A nanobody against a CSN8/PSMD8/EIF3K domain from Panicoideae

The surface that the nanobody covers on this CSN8/PSMD8/EIF3K domain-containing protein, from the grass subfamily Panicoideae, is made of short stretches of helix and the loops beside them. It mixes acidic side chains with prolines and other nonpolar groups. All structures here are computed, and every outcome comes from comparing modelled complexes, with nothing measured.

The target sequence is MDLSAVQAALSDKSYTAVASLCDELLLQAASKGTNTDEWPYSVHLLAHLYINDLNSARFFWKSLPQEVKDTRPELAAVWRIGQCLWNRDYAGVNTAAQGFEWGPDLTEFITAFLEIW

The starting nanobody is QVQLQESGGGLVQAGGSLRLSCAVSGSTVSEYLMGWYRQAPGKQREFVASIGRKGITYYRDSVKGRFTISRDNAKNTVYLQMNSLKPEDTAVYYCNAQDLSSGWSLNYPTYWGQGTQVTVSS

Here is the predicted structure of the unmutated complex.
Amino acid sequence: MDLSAVQAALSDKSYTAVASLCDELLLQAASKGTNTDEWPYSVHLLAHLYINDLNSARFFWKSLPQEVKDTRPELAAVWRIGQCLWNRDYAGVNTAAQGFEWGPDLTEFITAFLEIW
Amino acid sequence: QVQLQESGGGLVQAGGSLRLSCAVSGSTVSEYLMGWYRQAPGKQREFVASIGRKGITYYRDSVKGRFTISRDNAKNTVYLQMNSLKPEDTAVYYCNAQDLSSGWSLNYPTYWGQGTQVTVSS
């Protein structure tokens, strides 16, 4: 699966574009039957939170197999941030963001997310 | 070449404790996001706990408060202290290391141990 457009958007800090890029690429992968084992679920979920599209974030989370939710702690940590946003628990957002060591790609994205929150 | 060797598994009564160890060789433990996963018979592998390079810990909700992950850099080893064990904690426990130095890739190289059996009897 070619994720170069997503990687470029992250490198350029074009975070508002990431959600639609991920949506389009995932739809293309599904129509072609492409394997999504290496899909960047954490980036995709955070992108919806970044543009304050909480409904799309919930739809995305609900569509995920339980196996993905159970085996990807970074993804679960992003979901916890989303849950805090639903409840307007802004202290909880900061706690959840500080309570996980994000991968390098997500570290900058999380930082930018916290700046607009 | 990174190698992970788990130890410390065994049979224990419900309510008891065990400490799992994961010895790292071929690299330095503090350069990785270290984690524990478990797989019960007939179930998929699931995340248990992780400790990041900065020492930040993260736990599956069902083990939070009962399990503690720690790291000893001098011994190049990660531990999982498991207290108040329940029969549902019965599984093969795997040590895991993720190399977060690959900042352009969204998939980090991952290394697994061979696993250690934990059995909790009622």

Residues are numbered sequentially along each chain, without an antibody numbering scheme. At the start, the binder's framework meets the target around D70, CDR2 spans P73 and the G99–E101 loop, and CDR3 reaches Q7, E38, P40 and P104. Each variant carries a replacement in the binder and is compared with the baseline, the best design so far.

The first variant is Y108→H, in CDR3, where the tyrosine rests against the target's P104. It is predicted to bind more weakly, and the model cannot place it with confidence. Aromatic rings stack well on proline, and the smaller, more polar histidine may be a poor substitute.

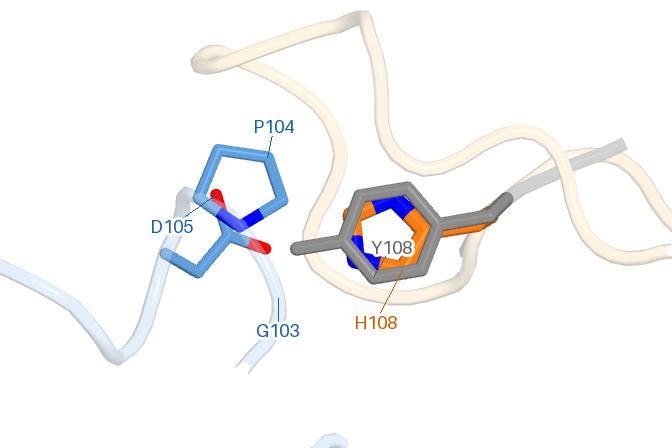
Y108→H near the target's G103, P104 and D105, with the old side chain gray, the new one orange and target residues blue. Each close-up shows one of several predicted models, with close polar atoms joined by dashes; the description keeps to bonds found in a majority of the models.

Also in CDR3, W104 lies against Q7 of the target. With W104→Y, predicted binding is essentially unchanged. The tyrosine only grazes the target's Q7, S11 and D105, which suggests that the tryptophan's close fit is dispensable.

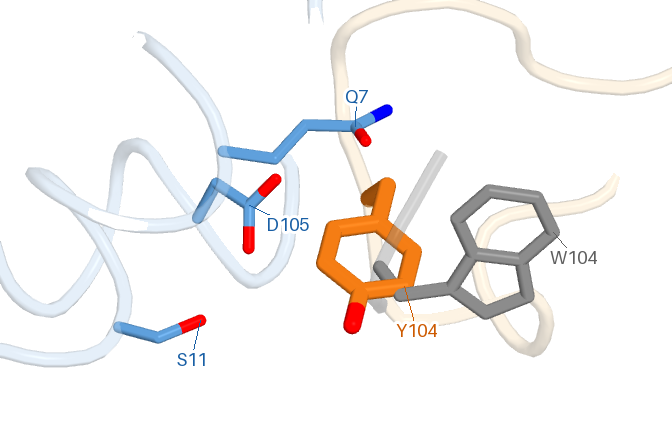
W104→Y beside the target's Q7, S11 and D105.

W104→Q puts an amide in place of the same ring next to Q7. The result is a predicted loss, with no dependable binding geometry. Since tyrosine is tolerated, the position may need some nonpolar bulk that glutamine lacks.

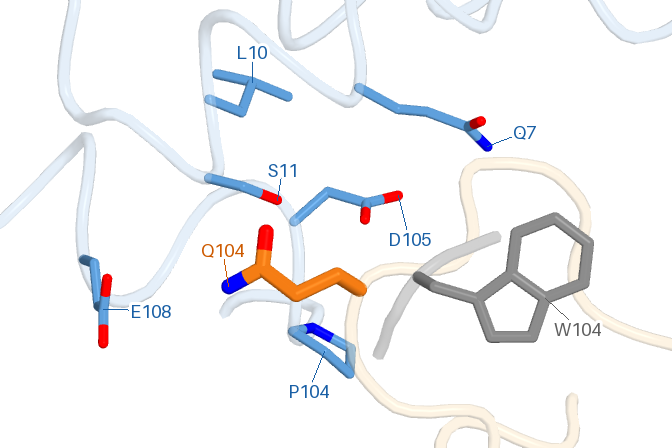
W104→Q among target residues including Q7, L10 and D105.

In CDR2, K54 lies along the target's E101 and hydrogen-bonds to it through the backbone. K54→E reverses its charge, and predicted binding stays about level. The glutamate makes little contact with E101, and the binder's I56 also leaves that residue. New contacts from the binder's L100 to E101 and E46 to the target's D70 may compensate.

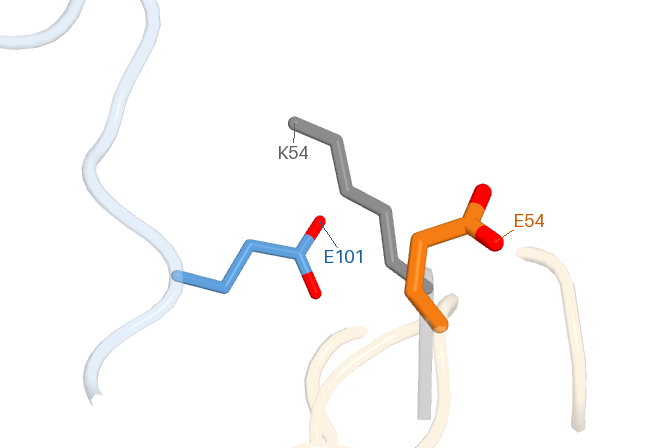
K54→E and the target's E101.

G52→S adds a small side chain to a CDR2 glycine that just brushes the target's E101. This variant is predicted to bind more weakly, and its placement is uncertain. Glycine may permit a backbone shape or close approach that serine hinders.

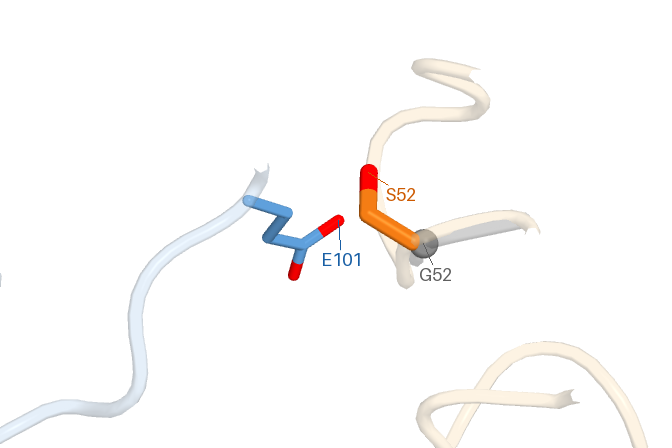
G52→S, overlaid on the baseline's pose, near the target's E101.

The binder's G103, in CDR3, has only faint contact with the target's P104 and D105. G103→D brings a predicted loss and leaves no reliable pose. Repulsion from D105 is a plausible cause, as is reduced freedom in the loop.

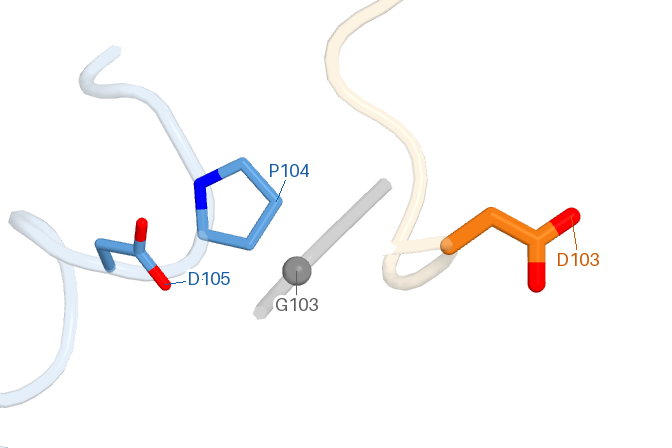
G103→D, overlaid on the baseline's pose, near the target's P104 and D105.

G52→A tries a lone methyl group at the glycine on the edge of the target's E101. Predicted binding is weaker, again without a settled arrangement. That both alanine and serine lose points to a need for glycine's size or flexibility, whatever the polarity of the substitute.

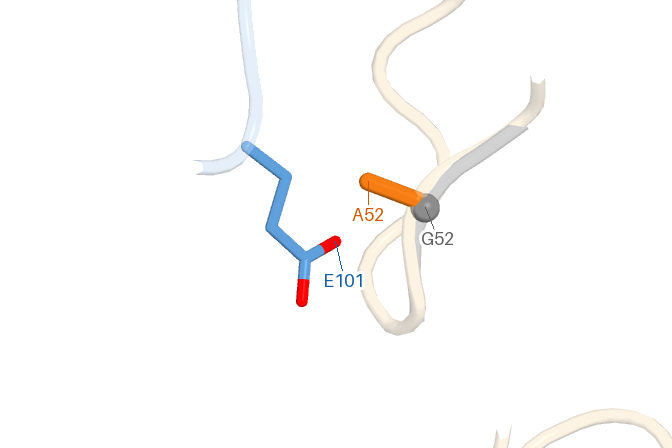
G52→A, overlaid on the baseline's pose, near the target's E101.

Y108→F removes only the hydroxyl from the ring that meets the target's P104. The variant is predicted to bind more weakly and cannot be positioned with confidence. Together with histidine, this suggests that an aromatic ring alone is insufficient, although the starting contacts do not explain the hydroxyl's role.

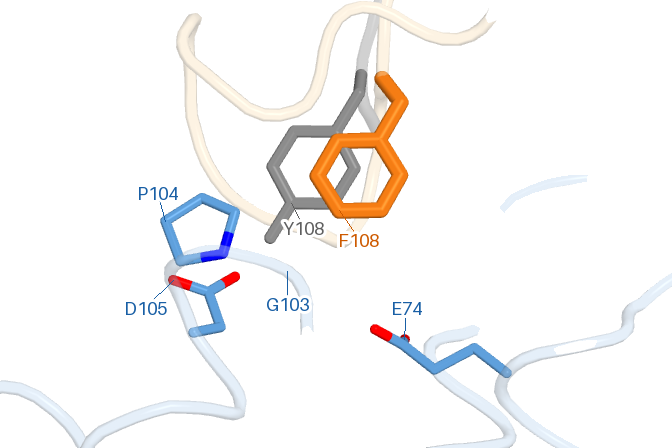
Y108→F with the target's E74, G103, P104 and D105.

N107 of CDR3 touches the target's E38 and forms a hydrogen bond with it. For N107→E the outcome is a predicted loss, with the pose unresolved. A carboxylate normally cannot donate that bond and would probably repel E38.

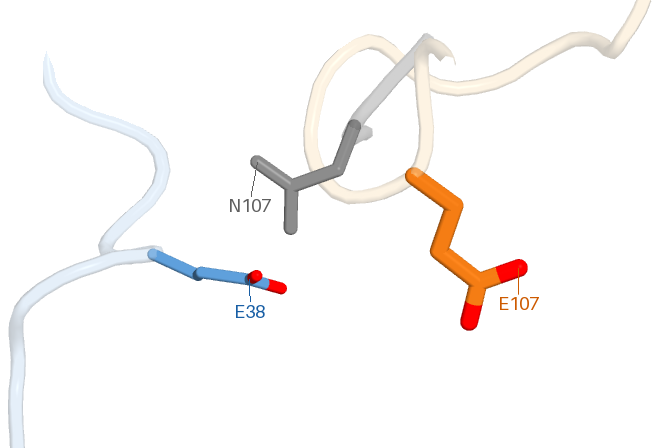
N107→E and the target's E38.

N107→Y exchanges the same hydrogen-bonding amide for a large ring. Predicted binding hardly moves. The tyrosine leans on the target's E38 without the hydrogen bond, so a neutral contact seems to be enough. The baseline keeps its asparagine.

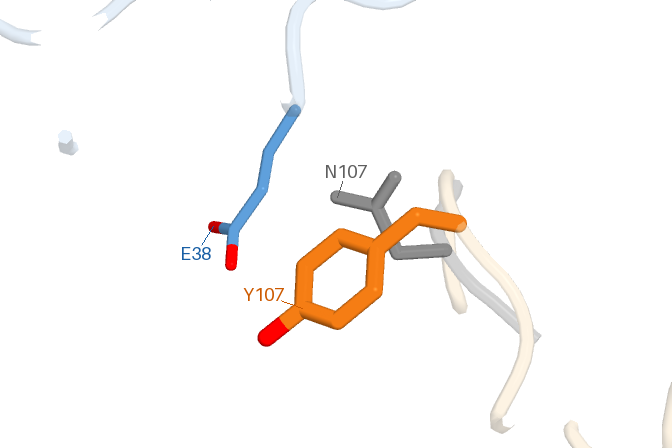
N107→Y and the target's E38.

Y58, in CDR2, nestles among the target's P73, A77, R80 and F100. Y58→Q is predicted to bind more weakly, and no trustworthy pose emerges. A slim, polar glutamine probably cannot cover this largely nonpolar patch as the ring does.

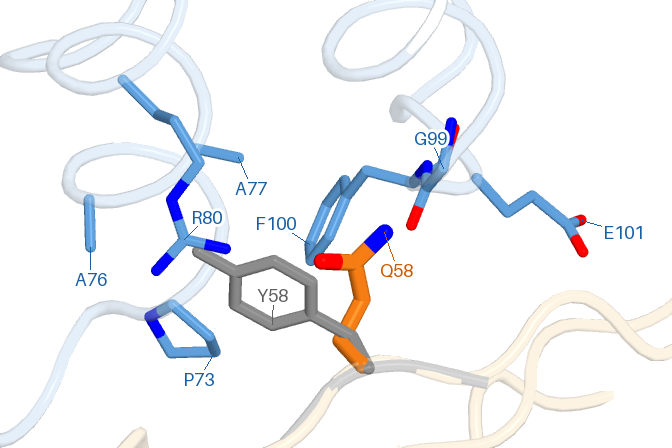
Y58→Q, overlaid on the baseline's pose, with target residues including P73, A77, R80 and F100.

Nearby in CDR2, S50 scarcely reaches the target's F100. S50→I gives a large predicted gain and becomes the baseline. The isoleucine sits against the target's P73, while the binder's F47 gains contact with D70 and R72, and its E46 with D70. The binder's I56 loses contact with E101. A branched hydrocarbon likely fills space that serine leaves open and helps seat the neighbouring framework.

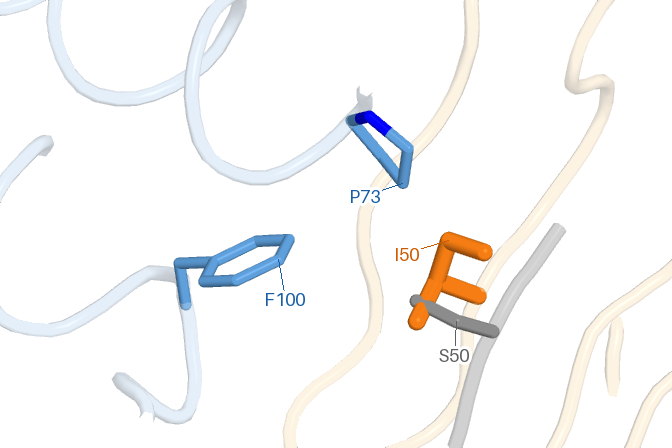
S50→I with the target's P73 and F100.

R53 of CDR2 lies against the target's E101, forming a salt bridge and a backbone hydrogen bond. R53→G is predicted to bind more tightly and is carried forward. The backbone bond survives the loss of the side chain, and the binder's K54 and I56 now close against E101, though Y58 loses a hydrogen bond to the backbone of the target's A77. The salt bridge may contribute little, with the neighbours' closer fit making up for it.

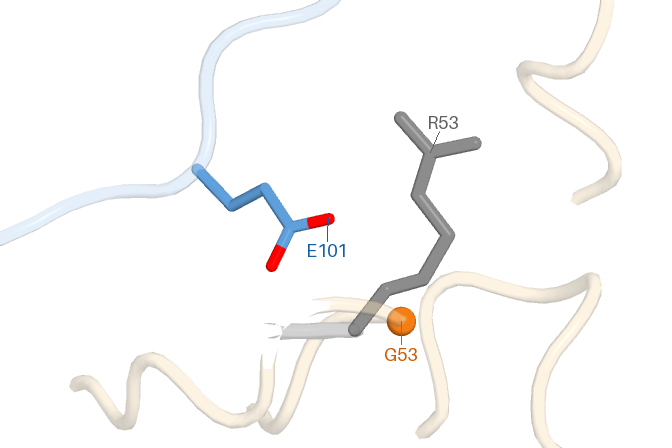
R53→G and the target's E101.

G53→L puts a side chain back on the residue whose backbone bonds to the target's E101. The predicted loss is large. That bond persists, but the binder's R60 loses its hydrogen bond to the backbone of the target's D70. CDR3 also shifts, as W104 leaves the target's L3, L100 meets P104 and L106 meets Q7. Leucine may be ill suited to this acidic spot, having bulk without arginine's complementary charge, but the local contacts do not explain so large an effect.

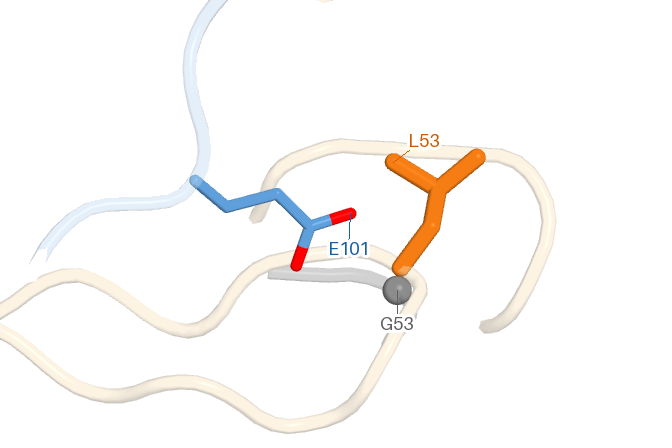
G53→L and the target's E101.

T57, in CDR2, only skims the target's G99. With T57→Y the binder is predicted to bind much more weakly. The ring stays as remote from G99 as the threonine, while the binder's I56 loses its contact there and its L100 gains one with the target's P104. The cause may be indirect, a disturbance of the strand carrying I56 and Y58.

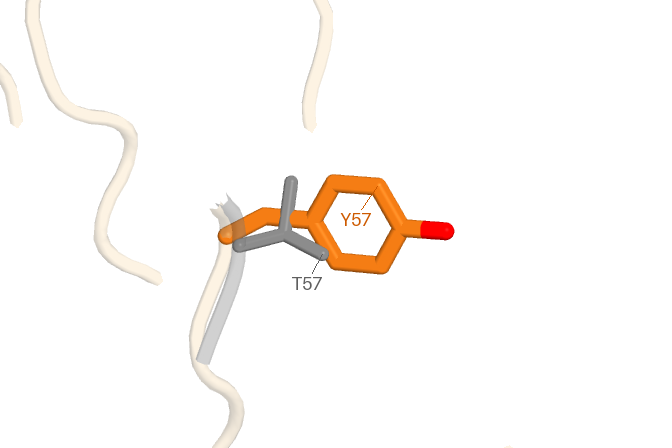
T57→Y, with no target residue near enough to be drawn.

In the current baseline, the binder's W104 contacts the target's L3, Q7, L10, V43 and D105. W104→L makes no appreciable difference to predicted binding. Leucine keeps only a light touch on D105, but the binder's L106 now contacts that residue and bonds to it through the backbone, and its Q44 bonds to the backbone of the target's E67. These may offset the lost contacts. With tyrosine tolerated and glutamine disfavoured, nonpolar character appears to matter more than shape.

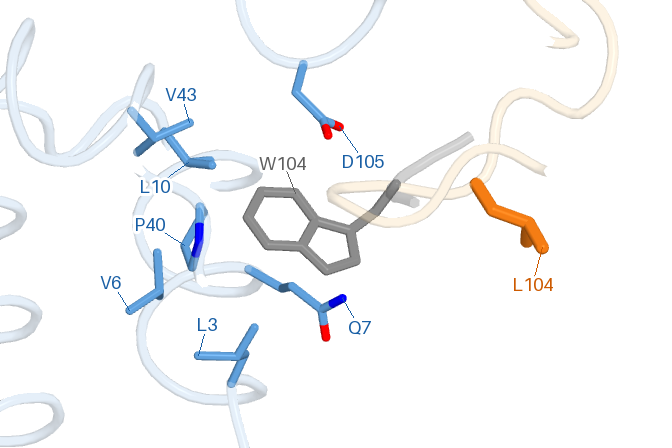
W104→L among target residues including L3, Q7, L10, V43 and D105.

L33, in CDR1, has marginal contact with the target's E101. L33→R yields a predicted gain and joins the baseline. The arginine forms a salt bridge with the target's E74, lies against F100 and donates a hydrogen bond to the backbone of E101. Elsewhere, the binder's L100 meets the target's G103, and its R60 loses the bond to D70's backbone. Arginine's length and charged tip probably let it link the helix and the loop.

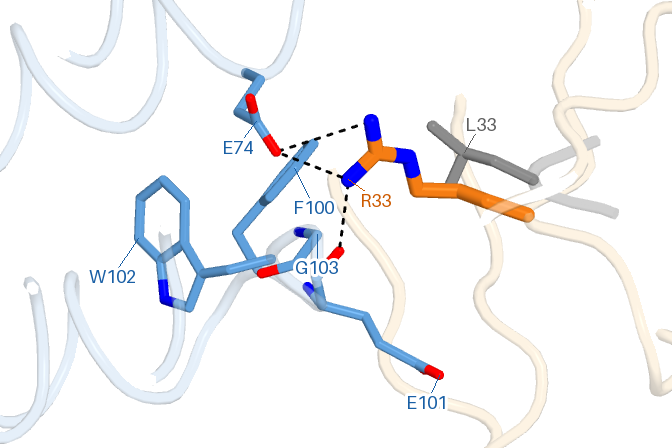
L33→R with the target's E74, F100, E101, W102 and G103.

K54→E is now tried in this baseline, where the lysine lies along the target's E101 and bonds to it through the backbone. The variant is predicted to bind more weakly. The glutamate keeps both interactions, which leaves its negative charge near that of E101. The binder's I50 loses contact with the target's F100, and its L100 with G103. In the earlier, neutral variant the glutamate stood clear of E101, so the penalty seems to depend on the charges being held together.

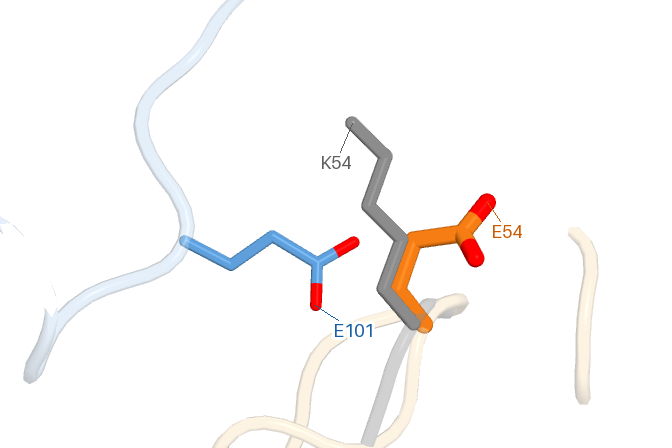
K54→E in the later baseline, with the target's E101.

G53→R restores the original residue where glycine offers only its backbone bond to the target's E101. Predicted binding is about the same, and glycine stays. The salt bridge returns, the binder's L100 reaches E101, and its R60 regains the bond to the backbone of the target's D70. However, the binder's K54 and I56 lose their hold on E101. Arginine appears to trade its neighbours' contacts for its own, and glycine's earlier advantage evidently depends on the surrounding sequence.

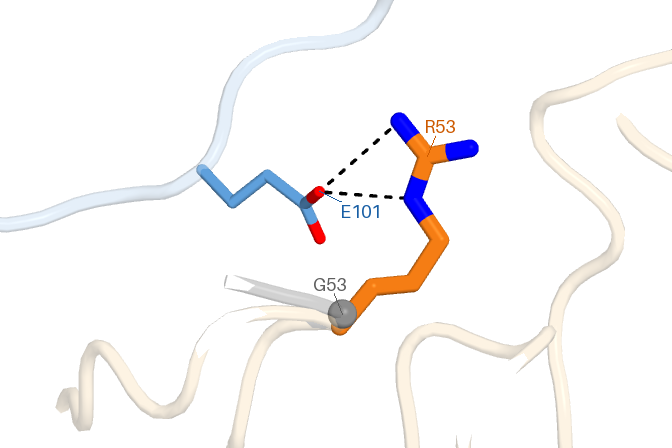
G53→R and the target's E101.

The best design overall is L33→R/S50→I/R53→G. It is predicted to bind far more tightly than the starting nanobody, and its interface is modelled with confidence.

Its sequence is QVQLQESGGGLVQAGGSLRLSCAVSGSTVSEYRMGWYRQAPGKQREFVAIIGGKGITYYRDSVKGRFTISRDNAKNTVYLQMNSLKPEDTAVYYCNAQDLSSGWSLNYPTYWGQGTQVTVSS

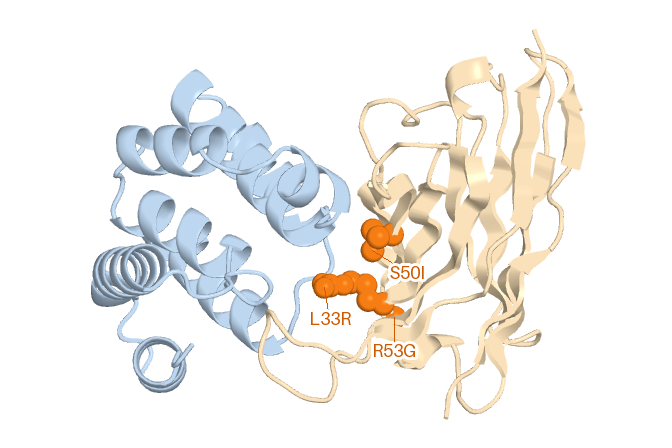
The whole final complex, with the target pale blue, the binder pale orange and the side chains that differ from the start as orange spheres.

For this target, the predictions favor nonpolar cover over P73 and F100, supplied by isoleucine at binder position 50 and tyrosine at 58, with F47 and I56 alongside. They favor arginine at binder position 33, reaching the target's E74 and the backbone of E101. The binder's backbone at 53 and 54 holds E101, with glycine at 52, glycine or arginine at 53, and lysine at 54. Framework salt bridges from R60 to the target's D70 and from D61 to R80 are present in both the starting and final models, though untested by replacement.

In CDR3, the predictions favor glycine at 103 and tyrosine at 108, while accepting tryptophan, tyrosine or leucine at 104 and asparagine or tyrosine at 107. They disfavor acidic side chains held close to the target's E38, E101 or D105. The other replacements to avoid in the binder are even a small side chain at 52, leucine at 53, tyrosine at 57, glutamine at 58 or 104, and histidine or phenylalanine at 108.